# Side-chain edits to a nanobody against a death-on-curing family protein

The starting design is a 113-residue nanobody (VHH) that sits against a mostly helical face of its target, a death-on-curing family protein from Methanomicrobiaceae.

Target sequence: MVDLTVKMIIEVQIHIIMASKHQEDERTEGLVRDYGTLDYLVDEMNYINDSCTKAALMLHGIASRHPFYQGNKRTALAIAEIILMLEGGWYIAAEDEAIDLYVREVACYQHDLNEVKCWLQKNCQKM

Starting nanobody: QVQLQESGGGLVQPGGSLRLSCAASGTTNRNVFFGWYRQAPGKERELVASIFPDDTEAYAESVEGRFTISRDNVKNTLYLQMNSLKPEDTAMYYCRDIVLQSWGQGTQVTVSS

A model of the two together, with the target as the first chain:
Amino acid sequence: MVDLTVKMIIEVQIHIIMASKHQEDERTEGLVRDYGTLDYLVDEMNYINDSCTKAALMLHGIASRHPFYQGNKRTALAIAEIILMLEGGWYIAAEDEAIDLYVREVACYQHDLNEVKCWLQKNCQKM
Amino acid sequence: QVQLQESGGGLVQPGGSLRLSCAASGTTNRNVFFGWYRQAPGKERELVASIFPDDTEAYAESVEGRFTISRDNVKNTLYLQMNSLKPEDTAMYYCRDIVLQSWGQGTQVTVSS
């Protein structure tokens, strides 16, 4: 079982920000704008059994609700991939550019949760 | 900034072995999520092995039992031990920091008689 916690999500964001060369990311590692969103998303995971639905919840929730000051898109994608690989042996097989575009669209409210779930179902492959 | 450099590829006969290395330079990160991917000519890139921050390993069915992923956190190096190689394993092999979405340049593995 994936041991996904608010602490783990924040640690992933810290890793992303500390490795970043973007000036807007400076000094934003670990800075959470909305802990309530992180708590909500982790709590909702506990009532979901399907790995694709869990990954969609995290991708959509983190990218669109912006719980961090920086790194929301990158963190959302990383957490979704972690869930897919650990719980089902799935990975996102689309090209990096296509993934980046899709996640930007999610962050801009262009896709609802069901659409994100469908997109993952179409674009993931089993190891 | 994280840079990934693969090495250890080459030409090998069917049934042979190779060990690929991926040296990571830049920020040291103890809980890094790494993967080895491969891409054969005309095919999409596929994940063949991954290692999680807690050292849990996962493998594609096509390589399970033959390939072993490992890492050395002191050297910041990821390894892929490839045994019982088949012509179907011929591909460019890439290491990837999955969290950062960072790729190495690739190392060619060719398995032919």

Numbering runs sequentially along each chain and follows no antibody scheme. The binder's CDR3 rests on target His15, Ile16, Ala19 and Leu77 and forms a salt bridge with target Glu81. Phenylalanines from CDR1 and CDR2 cover target Ile82, Met85 and Leu86, while the framework lies against target Tyr91 and Met127.

All structures here are modelled, and every effect on binding is predicted from them rather than measured. Each variant is built on and compared with the reference, the best design so far.

## p.Val99Thr

Binder Val99, in CDR3, rests against target His15 and Ile16. With threonine there, predicted binding is much weaker.

Thr99 keeps both contacts and adds target Val12, but the framework loses hydrogen bonds to target Gln125 and Met127. Threonine has nearly the shape of valine, so the likely cost is placing a hydroxyl among nonpolar side chains.

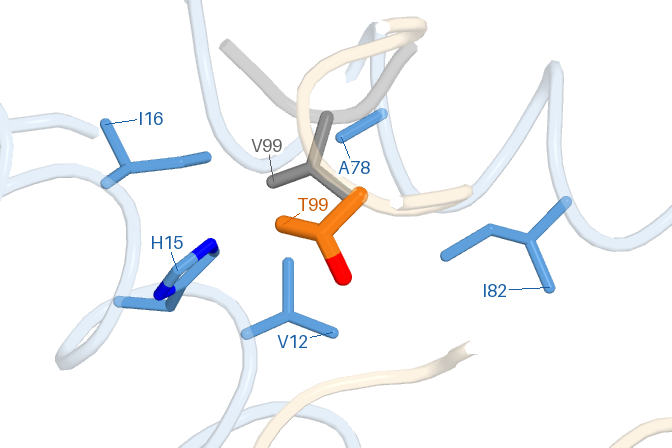
The p.Val99Thr site, with the old side chain in gray, the new one in orange, and target Val12, His15, Ile16, Ala78 and Ile82 in blue. Here and below, any dashes link polar atoms that lie close in one sampled model; the discussion ignores those that don't recur across predictions.

## p.Asn29Ser and p.Val99Thr

The same edit beside target His15 and Ile16 is paired with one at binder Asn29, a CDR1 residue with no stable target contact. This variant ranks lower than the reference.

Ser29 also finds no steady partner, Thr99 retains valine's contacts, and binder Glu61 loses its backbone hydrogen bond to target Met127. Threonine probably accounts for the drop, given its effect alone. The contacts do not clearly explain why the pair fares less badly.

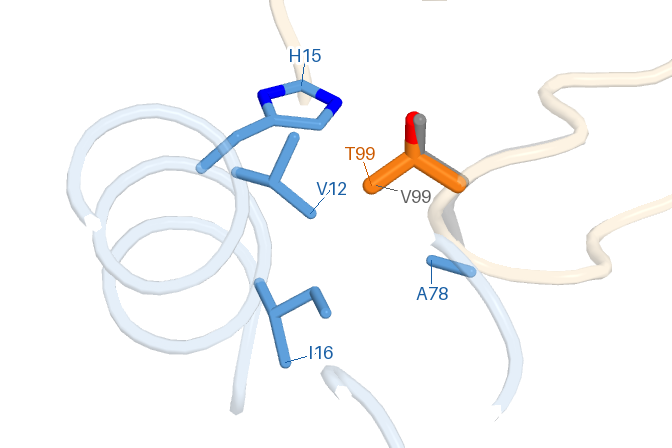
The p.Val99Thr edit beside target Val12, His15, Ile16 and Ala78.

## p.Arg96Lys and p.Asp97Phe

In the binder's CDR3, Arg96 forms the salt bridge with target Glu81, and Asp97 only grazes target His15. Together, the edits are predicted to diminish binding sharply.

The variant cannot be placed reliably, so its contacts are unknown. Lysine's shorter reach, the swap of a small acid for a bulky ring, or both could be responsible.

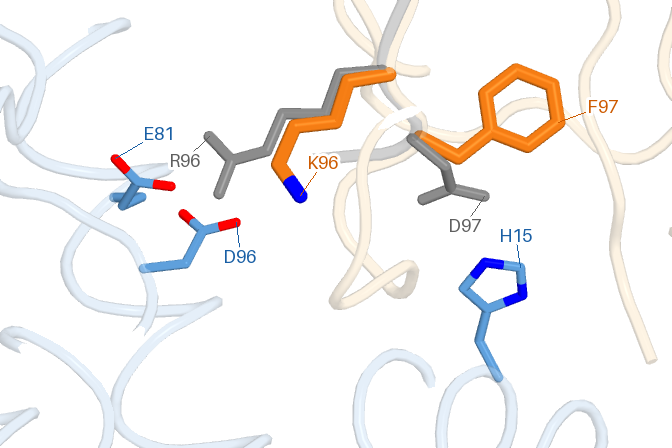
The p.Arg96Lys and p.Asp97Phe variant laid onto the reference pose, with target His15, Glu81 and Asp96.

## p.Asn29Thr and p.Leu100Met

Binder Asn29 has no lasting contact, whereas Leu100 in CDR3 lies across target His15, Ile16 and Ala19. Predicted affinity decreases greatly when both change.

No dependable binding mode emerges. Flexible methionine may fit this helix less well than branched leucine, but neither edit is tested alone.

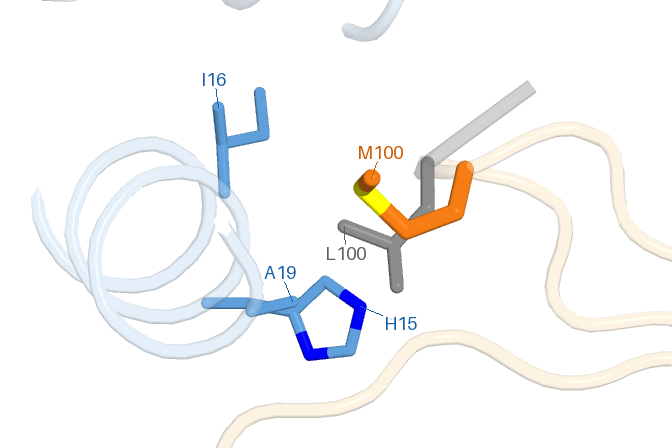
The p.Leu100Met edit with target His15, Ile16 and Ala19.

## p.Phe33Gln

The ring of binder Phe33, in CDR1, presses against target Ile82 and Met85. The glutamine variant ranks lower.

Gln33 only brushes those residues, and binder Glu44 loses its hydrogen bond to target Gln125. A polar amide is probably a poor cover for this hydrophobic patch.

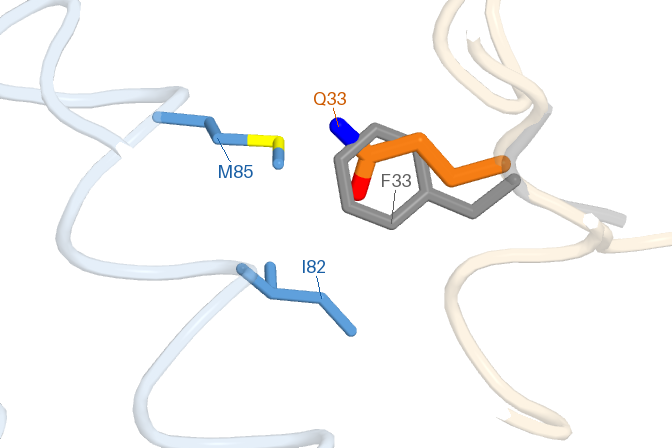
The p.Phe33Gln edit next to target Ile82 and Met85.

## p.Arg30Lys and p.Ala58Arg

Binder Arg30, in CDR1, makes no persistent contact, while Ala58 in CDR2 touches target Met127. The pair is predicted to boost binding, and both edits pass into the new reference.

Lys30 remains without a steady partner. Arg58 keeps the contact with target Met127 and hydrogen-bonds to the backbone of target Leu86. Arginine's long reach and hydrogen-bond donors offer a plausible explanation, although the contributions of the two edits cannot be separated.

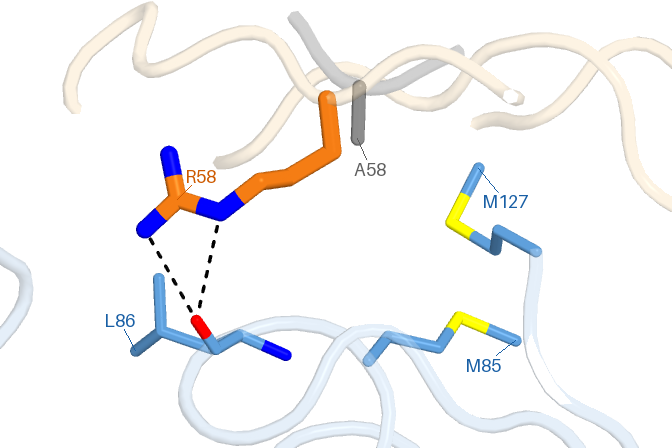
The p.Ala58Arg edit with target Met85, Leu86 and Met127.

## p.Arg96His

Binder Arg96 pairs with target Glu81 in the reference. With histidine in its place, predicted binding is weaker.

His96 holds no stable contact. Binder Gln101 picks up a hydrogen bond to target Glu81, while binder Trp103 loses one to target Asp96. Histidine, shorter and mostly neutral, probably cannot stand in for arginine beside these acids.

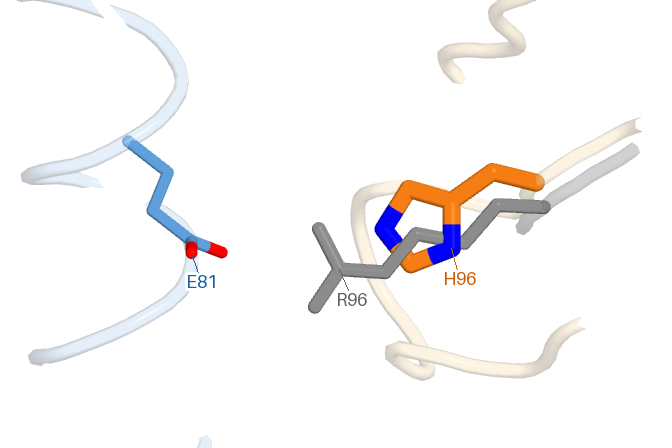
The p.Arg96His edit and target Glu81.

## p.Tyr59Asp

Binder Tyr59, in CDR2, has only glancing contact with target Met127. Aspartate here is predicted to diminish binding.

Asp59 touches the same residue just as lightly, so the contacts do not explain the result. The tyrosine may help support the binder's own structure.

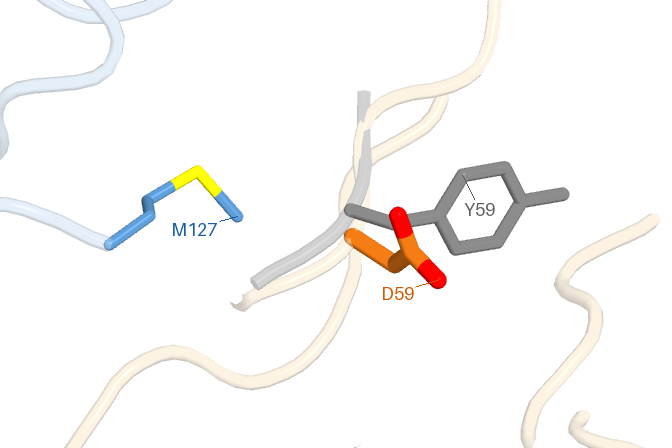
The p.Tyr59Asp edit near target Met127.

## p.Asp97Glu

In the current reference, binder Asp97 hydrogen-bonds to target His15. Lengthening it to glutamate leaves predicted affinity about the same, and the reference keeps aspartate.

Glu97 makes the same bond, which suggests that either carboxylate can reach the histidine.

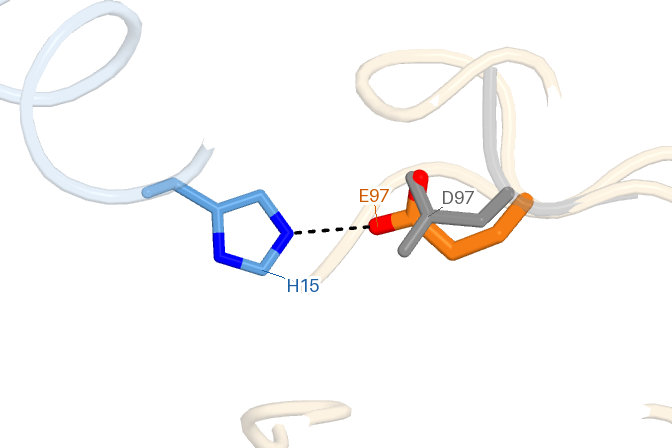
The p.Asp97Glu edit and target His15.

## p.Phe52Arg

Binder Phe52, in CDR2, covers target Met85 and Leu86. Predicted affinity decreases with arginine.

Arg52 retains only the Leu86 contact. New contacts appear elsewhere, including a salt bridge from binder Arg45 to target Asp96, but they apparently do not offset replacing a ring with a charge on a nonpolar surface.

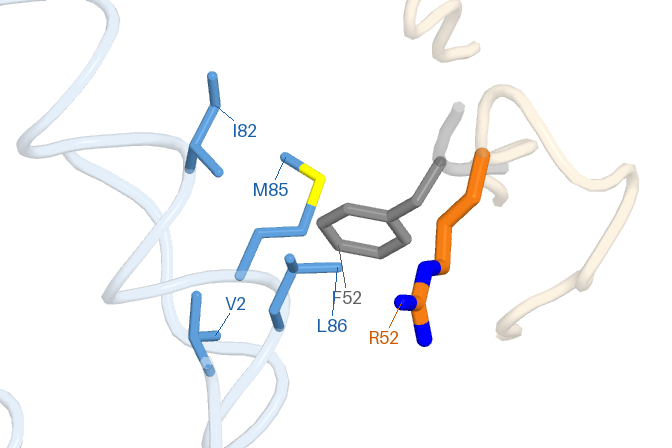
The p.Phe52Arg edit among target Val2, Ile82, Met85 and Leu86.

## p.Gln101Arg

Binder Gln101, in CDR3, leans on target Leu77. Predicted binding is stronger with arginine, and this variant becomes the reference.

Arg101 keeps that contact and forms salt bridges with target Glu81 and Asp96. Binder Arg96 switches from target Glu81 to target Asp96, and the framework gains contacts with target Tyr91 while losing those with target Lys21 and Gln125. The likely benefit is a second positive charge beside two acids.

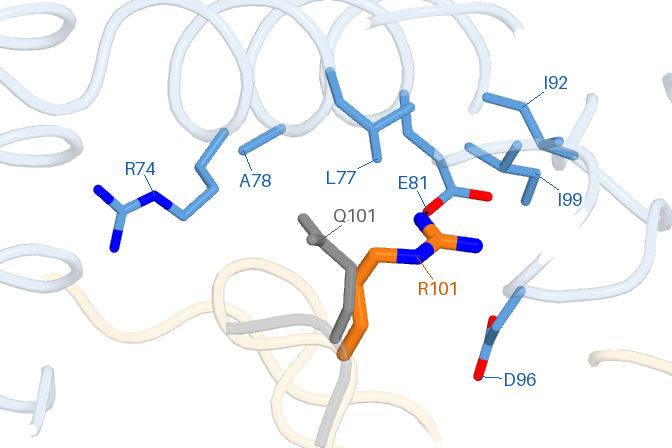
The p.Gln101Arg edit with nearby target residues, including Leu77, Glu81 and Asp96.

## p.Arg101Asn

Binder Arg101 now lies along target Leu77 and bridges target Glu81 and Asp96. The asparagine variant ranks far lower.

Asn101 scarcely reaches target Asp96, and binder Arg96 loses its salt bridge too. A short, neutral side chain seems to lack both the reach and the charge that suit this site.

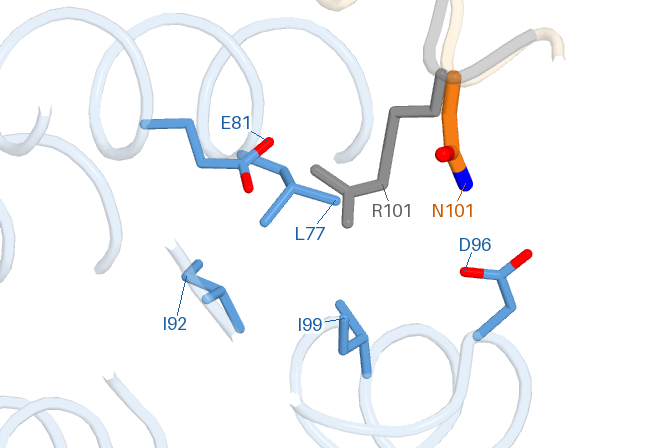
The p.Arg101Asn edit with target Leu77, Glu81, Ile92, Asp96 and Ile99.

## p.Asp54Glu and p.Asp97Leu

Binder Asp54, in CDR2, touches target Val2 and hydrogen-bonds to its backbone, while binder Asp97 bonds to target His15. With both replaced, predicted binding is much weaker.

Neither new residue holds a steady contact, and interactions with target Tyr91 and Asp96 are lost as well. Leucine's side chain cannot hydrogen-bond, and glutamate may be too long for the backbone site. Either could drive the loss.

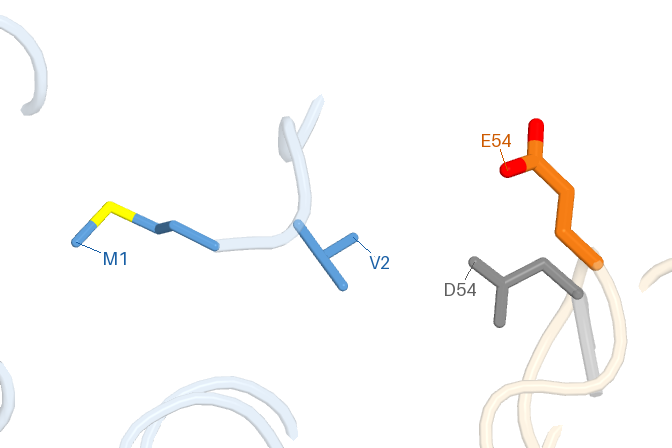
The p.Asp54Glu edit beside target Met1 and Val2.

## p.Ser50Gly

Binder Ser50, in CDR2, just skims target Met127. Predicted binding is essentially unchanged with glycine, and the edit is not carried forward.

Gly50 is similarly peripheral, and binder Gln1 regains contact with target Lys21. The serine hydroxyl appears to contribute little.

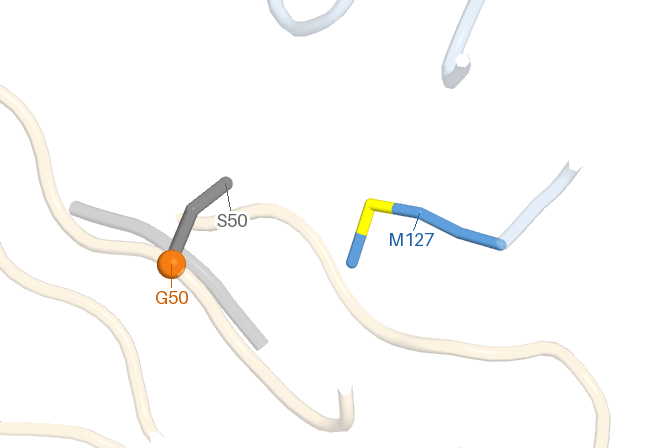
The p.Ser50Gly edit near target Met127.

## p.Leu100Trp and p.Arg101Ile

Binder Leu100 covers target His15, Ile16 and Ala19, and binder Arg101 engages target Leu77, Glu81 and Asp96. Predicted affinity decreases steeply for the double edit.

The modelled placement is too uncertain to assign contacts. Tryptophan may crowd the helix and isoleucine cannot form salt bridges, but their separate effects are unknown.

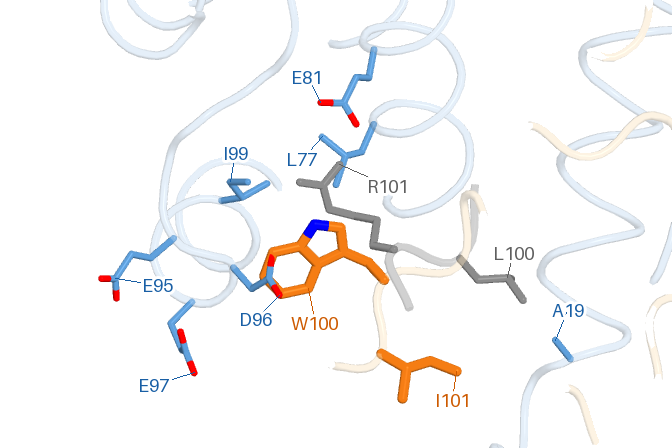
The p.Leu100Trp and p.Arg101Ile variant laid onto the reference pose, with target residues including Ala19, Leu77, Glu81 and Asp96.

## p.Asp97Tyr

This edit replaces binder Asp97, the hydrogen-bond partner of target His15, with an aromatic residue. It is predicted to diminish binding greatly.

Tyr97 rests against the histidine without the bond, and some contacts with target Tyr91 and Met127 disappear. Since glutamate is tolerated, the position probably favors a carboxylate over bulk.

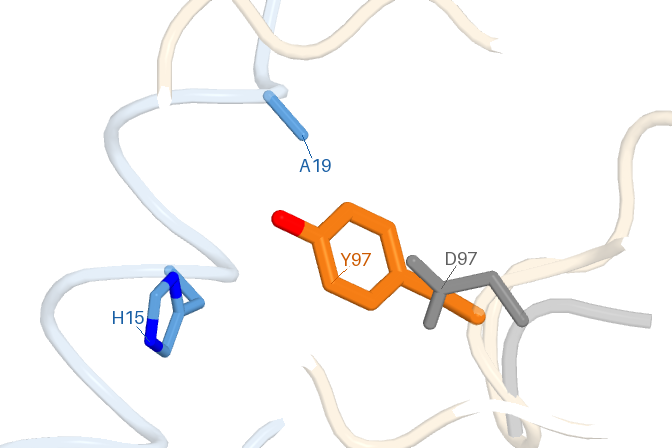
The p.Asp97Tyr edit with target His15 and Ala19.

## p.Val99Phe

In the current reference, binder Val99 nestles among target Val12, His15, Ile16 and Ala78. The phenylalanine variant ranks much lower.

Phe99 reaches target Ile82 but leaves Ile16, and the binder loses packing elsewhere against target Val2, Tyr91 and Met127. The ring probably overfills the site and disturbs the wider fit. Together with the threonine result, this points to a preference for a small, nonpolar side chain.

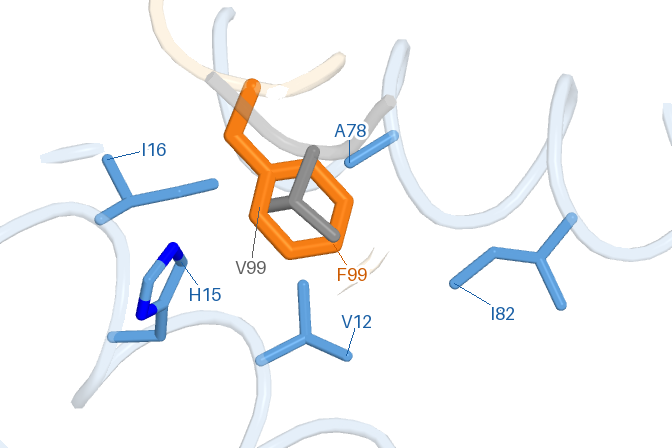
The p.Val99Phe edit among target Val12, His15, Ile16, Ala78 and Ile82.

## p.Ile98Phe

Binder Ile98, in CDR3, sits against target Met85. Predicted binding is weaker with phenylalanine.

Phe98 meets target Ile82 and Leu86 instead, and the nanobody shifts. Binder Arg96 regains its salt bridge to target Glu81, but binder Leu47 loses its contact with target Met85 and its backbone hydrogen bond to target Tyr91. Making room for the ring seems to unseat the framework.

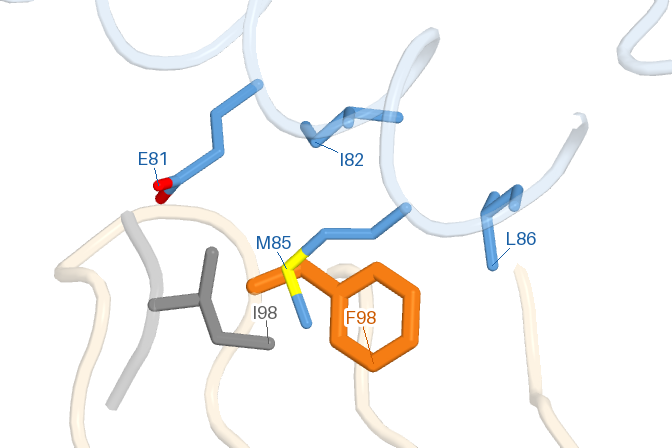
The p.Ile98Phe edit with target Glu81, Ile82, Met85 and Leu86.

## p.Val32Phe

Binder Val32, in CDR1, touches target His15. Predicted affinity increases with phenylalanine, and the edit joins the reference.

Phe32 keeps that contact and extends over target Glu11 and Val12, one helical turn away. The ring probably finds room to cover surface that valine cannot reach.

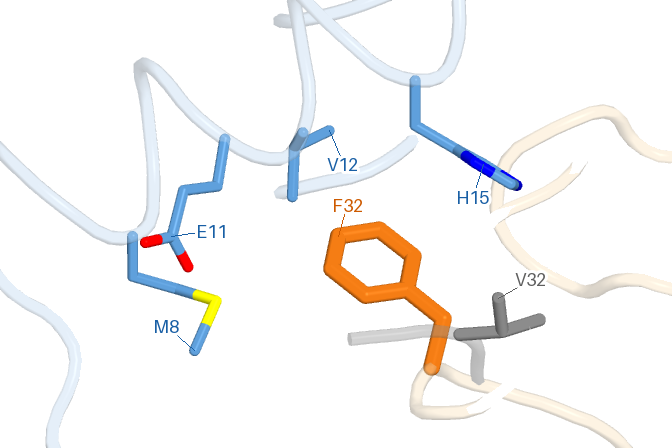
The p.Val32Phe edit beside target Met8, Glu11, Val12 and His15.

## The design with p.Arg30Lys, p.Val32Phe, p.Ala58Arg and p.Gln101Arg

The best design overall carries these four edits. It ranks far higher than the starting nanobody, and its interface is modelled with confidence.

Final sequence: QVQLQESGGGLVQPGGSLRLSCAASGTTNKNFFFGWYRQAPGKERELVASIFPDDTERYAESVEGRFTISRDNVKNTLYLQMNSLKPEDTAMYYCRDIVLRSWGQGTQVTVSS

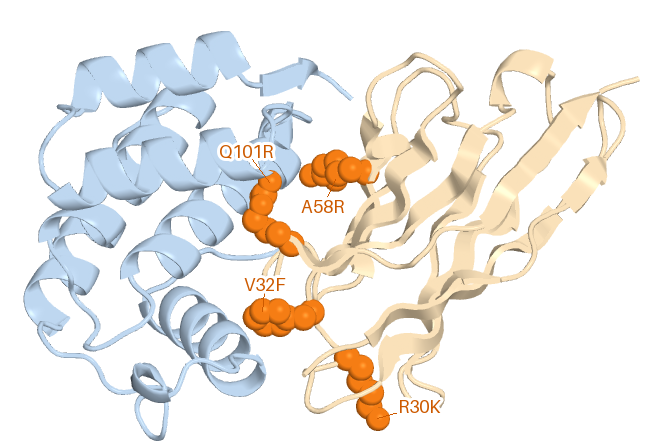
The whole final complex, with the target in pale blue, the binder in pale orange and the side chains that differ from the start as orange spheres.

## What the predictions favor against this target

Along the target helix bearing His15, the predictions favor an aromatic ring at binder position 32, a carboxylate at 97 and a compact, nonpolar valine at 99. Leucine appears to suit position 100, although it is only ever changed alongside another residue.

Over target Ile82, Met85 and Leu86, they favor hydrophobic cover from binder Phe33, Phe52 and Ile98. Near target Glu81 and Asp96, they favor long, positive side chains, with arginine at binder positions 96 and 101. Binder Asp54 and Arg58 add hydrogen bonds to the target backbone, though the evidence for each comes from paired edits.

The predictions argue against polar replacements at binder positions 33, 52 and 99, short or neutral residues at 96 and 101, aspartate at 59, and aromatic rings at 97, 98 or 99. Larger side chains fare best where they keep the existing contact and reach an additional partner.